Side-chain changes in a minibinder against a DUF1508 domain-containing protein

A histidine set among alanines on a helix marks the binding site on the target, a DUF1508 domain-containing protein from Bacillales. The binder is a 94-residue minibinder. All structures and binding outcomes here are computed, and none is backed by experiment.

Target sequence: MEGNIQVNGKHYQCECTYDGDSQYNVQVRNGKNVVANYKISAGSEGEVLESAQAHFAADVELGNVKG

Starting binder sequence: SNEVVLSPEDEEKVRELEEELERIAIENGLTGPNPMSINVVRHGGAIIFYIELVFNGNSVQQVVVKKEDDDMDDILDRIREVFRKLLKRILALN

Backbone model:
Amino acid sequence: MEGNIQVNGKHYQCECTYDGDSQYNVQVRNGKNVVANYKISAGSEGEVLESAQAHFAADVELGNVKG
Amino acid sequence: SNEVVLSPEDEEKVRELEEELERIAIENGLTGPNPMSINVVRHGGAIIFYIELVFNGNSVQQVVVKKEDDDMDDILDRIREVFRKLLKRILALN
Repeated sequence: MEGNIQVNGKHYQCECTYDGDSQYNVQVRNGKNVVANYKISAGSEGEVLESAQAHFAADVELGNVKG
Repeated sequence: SNEVVLSPEDEEKVRELEEELERIAIENGLTGPNPMSINVVRHGGAIIFYIELVFNGNSVQQVVVKKEDDDMDDILDRIREVFRKLLKRILALN
């Protein structure tokens, strides 16, 4: 499943794969470059994207990723 | 904007919760320095609580978002729920 998130005015593609036990693996991409990978516990694909957006935004603010 | 902040009362509630969850993490065998933390991050008019567990070279994280209208007690409960899921996940990694 693919989605889109926006952080600081920039769009990122997200590839979400269900990993059982209400967990998703989320790959965040800037173009062809993978910039983050997350495992997120969530009840739906919509909830996963919202969580991934916030998680990535926090990592950008903390300086953990470049975006 | 940068104007969203926690009240001193809510900041204290987060500190107290972090201490409680750290004790629970240690009781469940997460031995080592800084096994559990909650970092507060401000972004886009919201507050993001960044919950992290660390054990045996592994790290798991998930966030909880508080918007301006969200009830803080509900947010603390959601942090507890995230913590329980992260604890299960990190213990399963060995």

In the starting model, three binder strands lie against the target helix around that histidine, H55. The third strand and the binder's second helix also meet the target strand from K39 to S41. Each step is made on the best design so far and compared with it.

Step 1. N39K/K85F changes binder N39, which has no steady contact from the first strand, and K85, which rests against target S41 from the second helix. According to the prediction, the variant binds worse than the starting design. Binder K39 reaches target L62 and F85 meets target Q23, but a hydrogen bond to target E61, a salt bridge to target D21 and packing on target S41 disappear. These losses may outweigh the new contacts, and the pair is dropped.

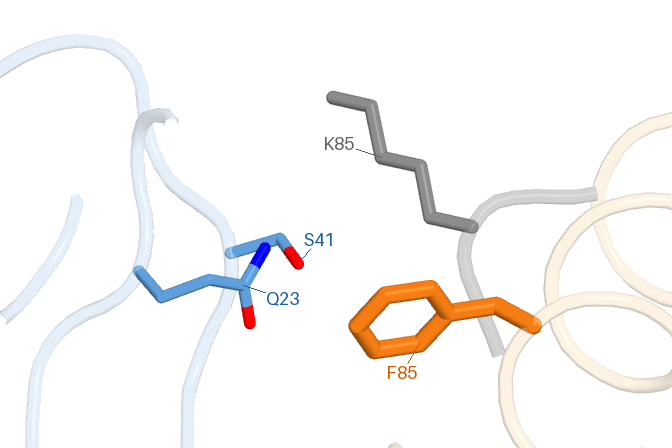
K85F beside target Q23 and S41, with the old side chain in gray, the new one in orange and target residues in blue. These views use one predicted model apiece and draw its polar contacts as dashes; the discussion ignores those that don't recur across predictions.

Step 2. V41F/V63L enlarges two binder valines: V41 on the first strand touches target A58, E61 and L62, and V63 on the third touches target A54 and H55. Modelled with the target, the variant appears to be a far weaker binder and is discarded. It cannot be placed with confidence. Larger side chains may hold the sheet away from the helix, although neither change is tested alone.

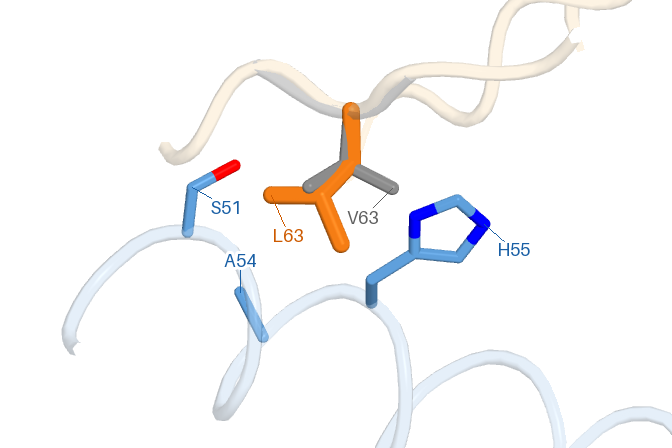
V63L, overlaid on the earlier design's pose, with target S51, A54 and H55.

Step 3. H43E/R89W replaces first-strand H43, which touches target A57 and hydrogen-bonds to target E61, and second-helix R89, which bonds to the backbone of target K39. Predicted binding is sharply reduced, so the starting design stays. No reliable complex emerges. A glutamate could repel target E61, and tryptophan probably cannot reproduce the arginine's reach to the backbone.

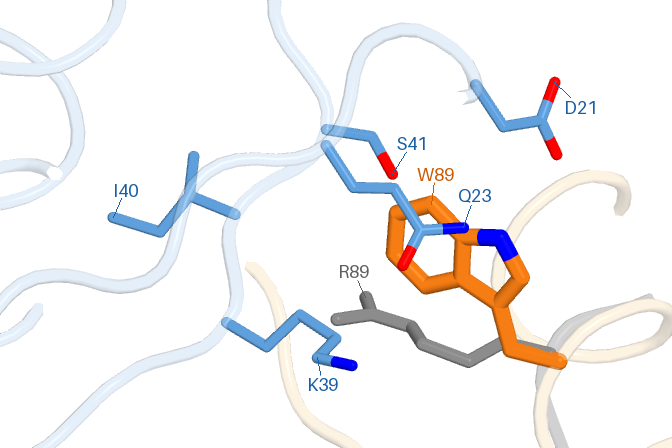
R89W, overlaid on the earlier design's pose, near target D21, Q23 and K39 to S41.

Step 4. I48V/K88Y alters second-strand I48, which lies on target A54 and A58, and second-helix K88, which forms a salt bridge with target D21. The calculation flags a large loss of affinity, and the pair is set aside. The binding arrangement becomes uncertain. Valine may be too short to cover the alanines, while tyrosine removes a charge pair.

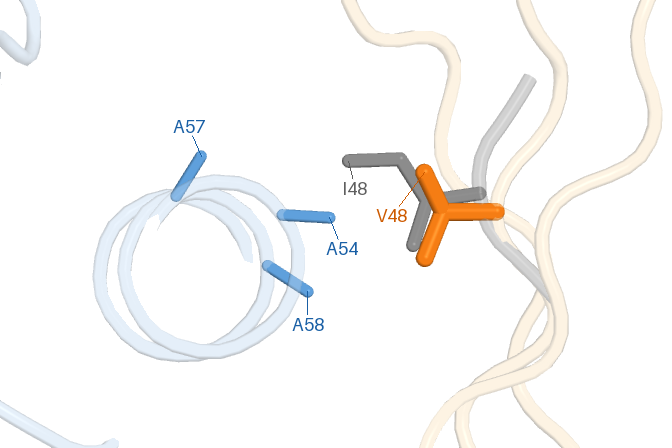
I48V with target A54, A57 and A58.

Step 5. Y50F/R89A removes the hydroxyl of second-strand Y50, which bonds to target D59 while its ring contacts target H55, A58 and L62. It also truncates R89, the partner of target K39. With these changes in, the binder is predicted to end up far weaker, and they are not kept. F50 retains much of the packing without the hydrogen bond, A89 has no steady contact, and bonds to target E61 and S41 vanish elsewhere. Packing alone seems a poor substitute for these polar links.

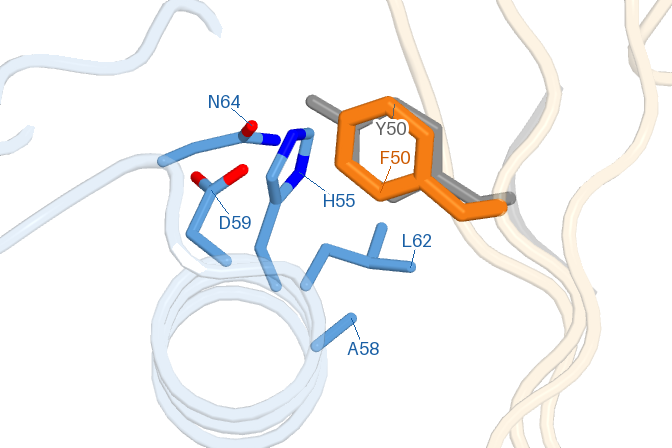
Y50F among target H55, A58, D59, L62 and N64.

Step 6. I48R/Y50Q puts polar side chains at two second-strand positions, where I48 covers target A54 and A58, and Y50 contacts target H55, A58, D59 and L62. The computed result is much weaker binding, which leaves the starting design in place. No dependable model of the complex results. The likely costs are a charge placed against nonpolar alanines and the loss of the aromatic ring.

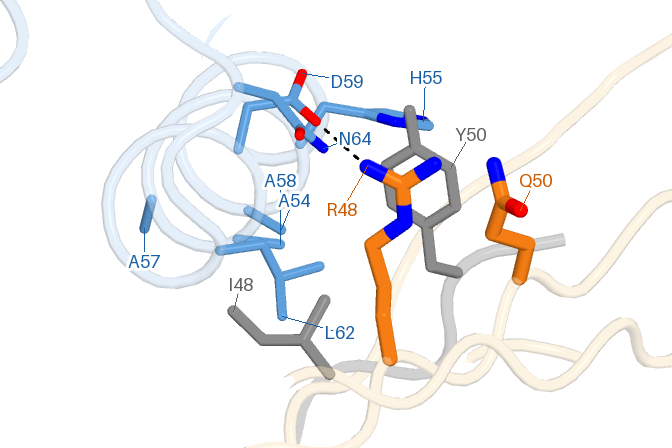
I48R and Y50Q with target residues including A54, H55, A58, D59 and L62.

Step 7. I48R/R89H again places arginine opposite target A54 and A58, and shortens the residue that bonds to the backbone of target K39. The prediction has this variant binding far worse than the best design so far, and it is rejected. Its position on the target is unresolved. Sharing I48R with step 6 makes that change a suspect, but histidine may also fall short of the target backbone.

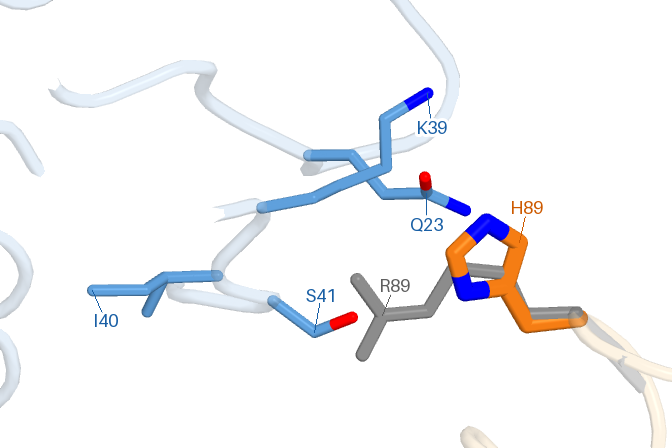
R89H, overlaid on the earlier design's pose, with target Q23, K39, I40 and S41.

Step 8. V41F/H43F sets two rings on the first strand, where V41 contacts target A58, E61 and L62, and H43 contacts target A57 and E61. The modelled variant seems a weaker binder and is not retained. F41 keeps the valine's partners, and F43 lies against target Q53 and A57 without the bond to E61. Binder K67 gains a salt bridge to target E50, but I48 leaves target A58 and K88 leaves target D21. Bulk at position 41 may lift the neighbouring strand, which would also fit step 2.

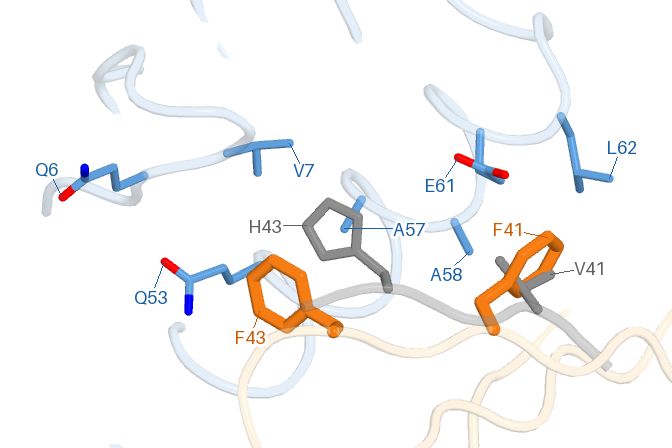
V41F and H43F with target residues including Q53, A57, A58, E61 and L62.

Step 9. Q62D/K85F changes third-strand Q62, which touches target I40 and S41 and bonds to the S41 backbone, and K85, which also touches target S41. Predicted binding improves, and this becomes the best design so far. D62 bonds to both the backbone and side chain of target S41, while F85 rests on target D21 and Q23. Binder R78 gains links to target S41 and E47, and K67 pairs with target E50, although the H43 bond to target E61 and the V63 contact with target A54 lapse. The richer polar network around target S41 plausibly explains the gain, which belongs to the pair.

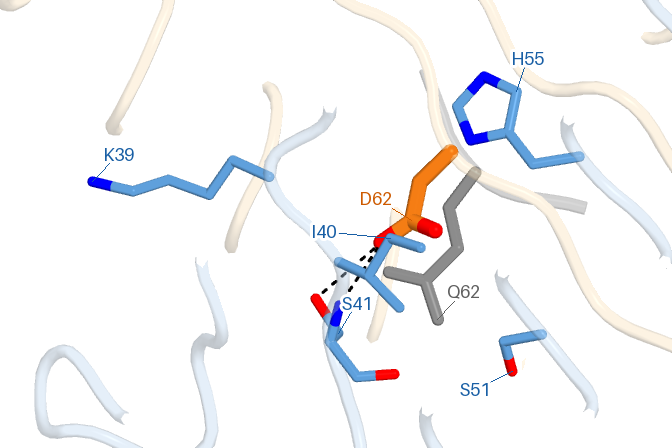
Q62D with target K39, I40, S41, S51 and H55.

Step 10. I48W/Y50H enlarges the residue over target A54 and A58 and replaces the tyrosine that bonds to target D59. The pair is flagged for a large predicted loss of affinity and is abandoned. The model finds no trustworthy placement. Tryptophan may be too large for the space over the alanines, and histidine may not reach target D59.

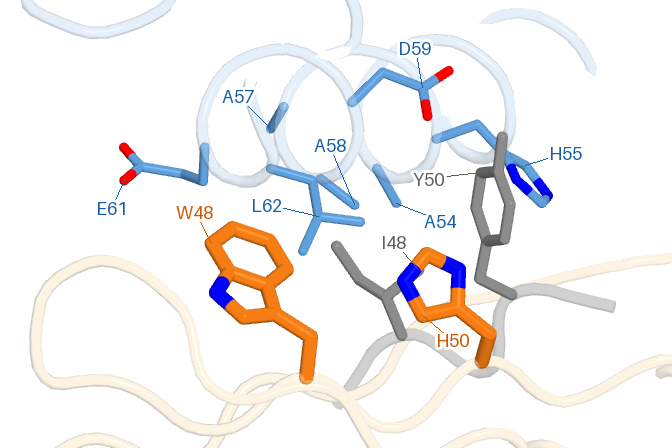
I48W and Y50H with target residues including A54, H55, A58 and D59.

Step 11. N39K/G44E adds charges at first-strand N39 and loop residue G44, neither of which has a steady target contact. Swapping them in gives a binder expected to be stronger, and both are carried forward. Binder K39 leans on target L62, E44 only grazes target N8, and K88 loses its salt bridge to target D21. The lysine's hydrocarbon stem may extend the nonpolar contact, but N39K is also part of the weaker variant in step 1, so the contacts do not fully explain the gain.

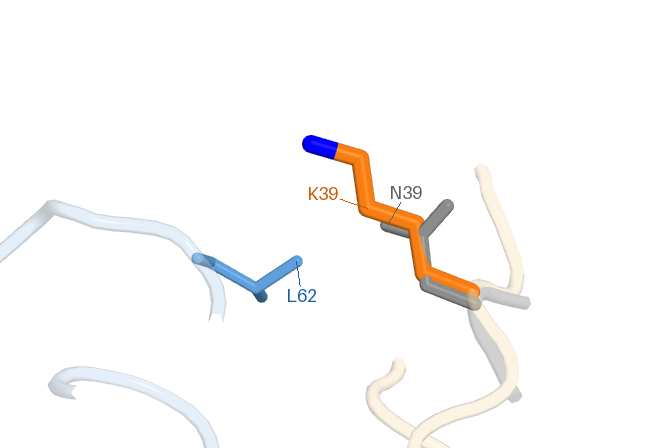
N39K beside target L62.

Step 12. V41T/V65S introduces hydroxyls at V41, which contacts target A58, E61 and L62, and at third-strand V65, which brushes target A54. Computed binding is weaker than for the best design so far, and neither change is kept. T41 holds only target A58, and S65 remains marginal. Contacts from V63 to target A54 and K88 to target D21 return. Because threonine resembles valine in shape, added polarity is a plausible cause.

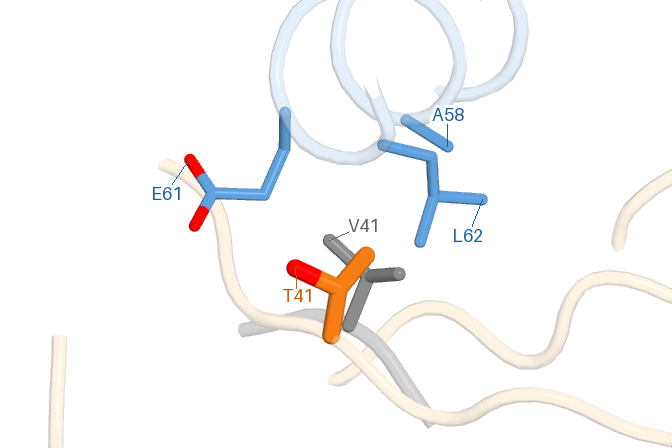
V41T with target A58, E61 and L62.

Step 13. Y50R/K67Y replaces Y50, which now lies on target A58, D59 and L62 and bonds to target D59 and N64, and loop residue K67, which pairs with target E50. According to the prediction, the variant binds worse, so it is dropped. R50 forms a salt bridge with target D59 but lacks the ring's packing, and Y67 makes no lasting contact. New bonds to target E61 and H55 appear, while those from D62 and R78 to target S41 disappear. The new charge pair apparently cannot repay these losses.

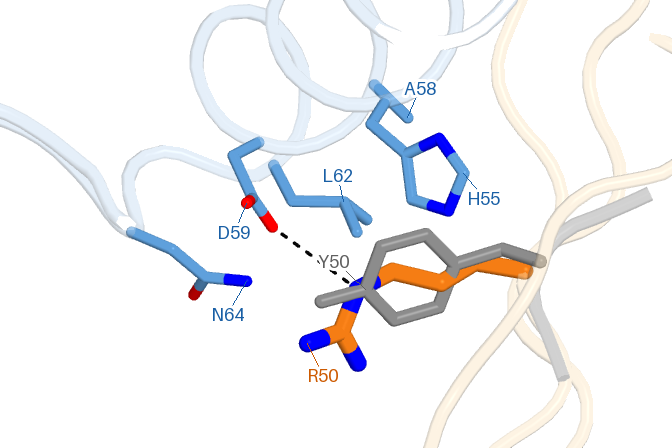
Y50R among target H55, A58, D59, L62 and N64.

Step 14. Q61D/R78L changes third-strand Q61, which lightly touches target K39 and H55, and second-helix R78, which bonds to the backbone of target S41. In the modelled complex the variant looks a much weaker binder, and it is discarded. Binder D61 bonds to target H55 and H43 regains target E61, but L78 has no steady partner and Y50 loses target A58 and D59. The loss of the arginine's bond and the disturbance of Y50 may both contribute.

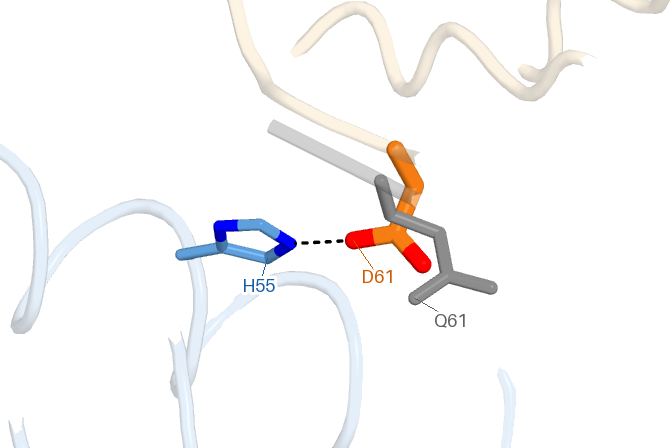
Q61D beside target H55.

Step 15. D62H/F85I replaces the aspartate that touches target I40 and bonds to target S41, and the ring that rests on target D21 and Q23. Binding is predicted to be greatly reduced, and the step 11 design stands. No convincing complex is found. Histidine probably cannot mimic the compact carboxylate at target S41, and isoleucine offers no flat ring face.

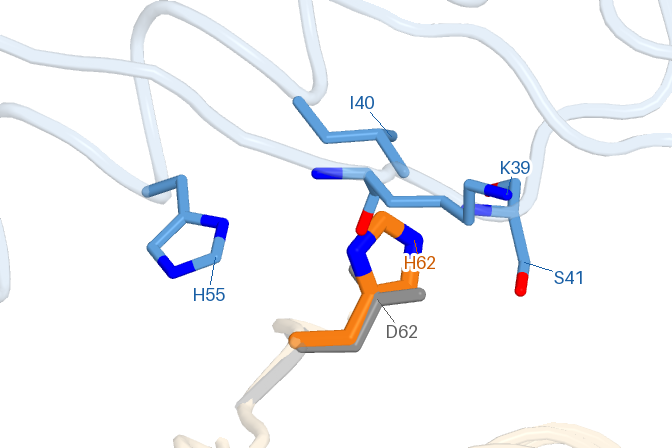
D62H, overlaid on the earlier design's pose, with target K39, I40, S41 and H55.

Step 16. V4D/H43F changes loop residue V4, which has no steady target contact, and H43, which now only touches target A57. The calculation flags a gain in affinity, making this the best design so far. F43 spans target Q53 and A57, while D4 stays out of contact. Unlike in step 8, V41 is intact and the histidine has no bond to target E61 to give up. The wider ring contact is a likely benefit, though an indirect effect of V4D cannot be excluded.

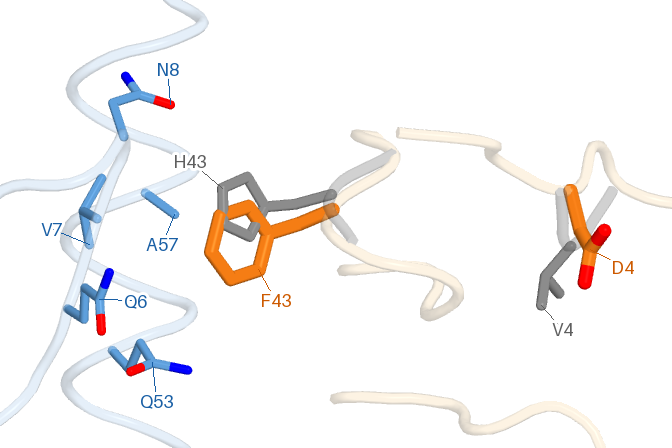
H43F and V4D, shown with target Q6, V7, N8, Q53 and A57.

Step 17. I48Y/R89Y puts tyrosines in place of I48, over target A54 and A58, and R89, bonded to the backbone of target K39. With both swapped in, the binder is expected to be far weaker, and they are not adopted. Its placement is too uncertain to assign contacts. A ring may crowd the alanines, as suspected in step 10, and the arginine's backbone bond is probably lost too.

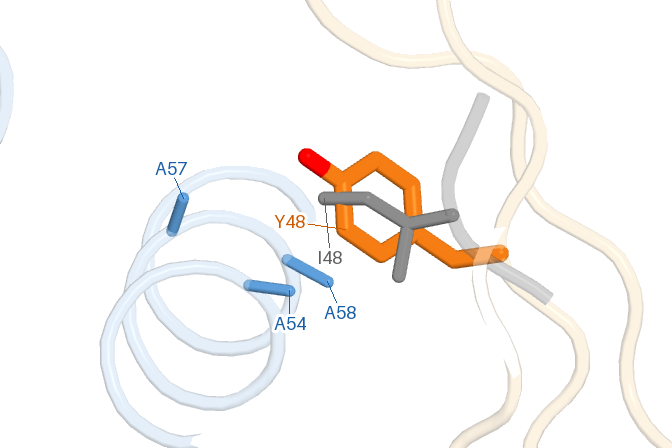
I48Y with target A54, A57 and A58.

Step 18. K67R/F85K exchanges the lysine paired with target E50 for arginine, and restores lysine where F85 lies on target D21 and Q23. The computation gives weaker binding, so the pair is rejected. R67 keeps the salt bridge, and K85 touches target Q23 and bonds to the backbone of target D21. R89 gains a bond to target Q23, while V63 leaves target S51. Loss of the ring is a plausible cost, but the contacts alone do not settle it.

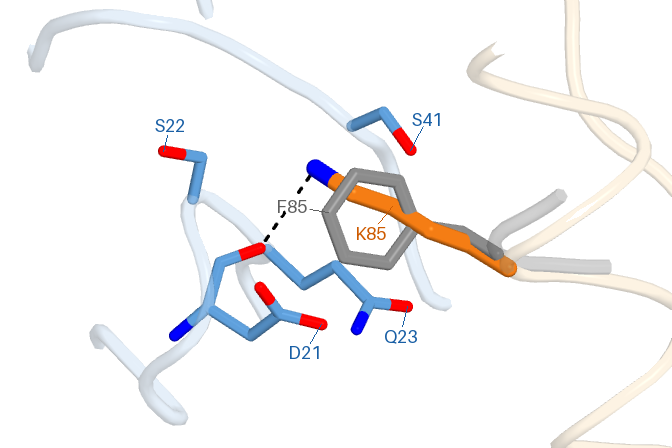
F85K with target D21, S22, Q23 and S41.

Step 19. V41A/F43M shrinks the valine against target A58, E61 and L62, and replaces the ring on target Q53 and A57 with a flexible chain. Predicted binding is strongly reduced, and neither change is kept. A41 only skims target E61, and M43 scarcely reaches target Q53 and A54. I48 also loses target A58, and R78 its salt bridge to target E47. The first strand probably no longer fills the space against the helix.

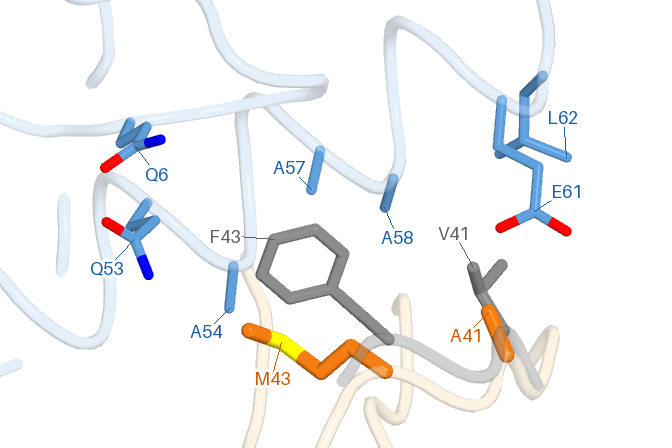
V41A and F43M with target residues including Q53, A54, A57, A58, E61 and L62.

The best design overall comes from step 16 and carries V4D/N39K/H43F/G44E/Q62D/K85F. It is predicted to bind far better than the starting design, with a confidently modelled interface.

Final binder sequence: SNEDVLSPEDEEKVRELEEELERIAIENGLTGPNPMSIKVVRFEGAIIFYIELVFNGNSVQDVVVKKEDDDMDDILDRIREVFRFLLKRILALN

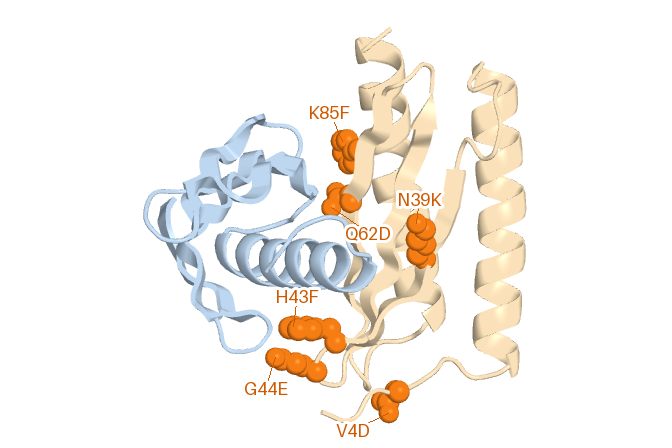
The whole final complex, with the target in pale blue, the binder in pale orange and side chains that differ from the start as orange spheres.

Against the target helix, the predictions favor a closely fitted, largely nonpolar sheet. Binder V41 and I48 supply medium-sized branched side chains over target A54, A58 and L62, with V63 against target S51 and H55. F43 lays a ring on target Q53 and A57, binder K39 reaches target L62, and Y50 combines ring packing with hydrogen bonds to target D59 and N64.

Along the target strand, they favor hydrogen-bonding partners: a short carboxylate at binder position 62 and an arginine at 78 for target S41, and an arginine at 89 for the backbone of target K39. Positive charges at binder positions 67 and 78 match target E50 and E47, and a ring at 85 covers target D21 and Q23 in designs that also carry D62.

Because every change is made in a pair, these preferences are inferences. The predictions argue against making binder positions 41 and 48 larger, smaller or more polar, against removing the ring or hydroxyl of Y50, and against giving up the bonds from D62, R78 and R89 to the target backbone.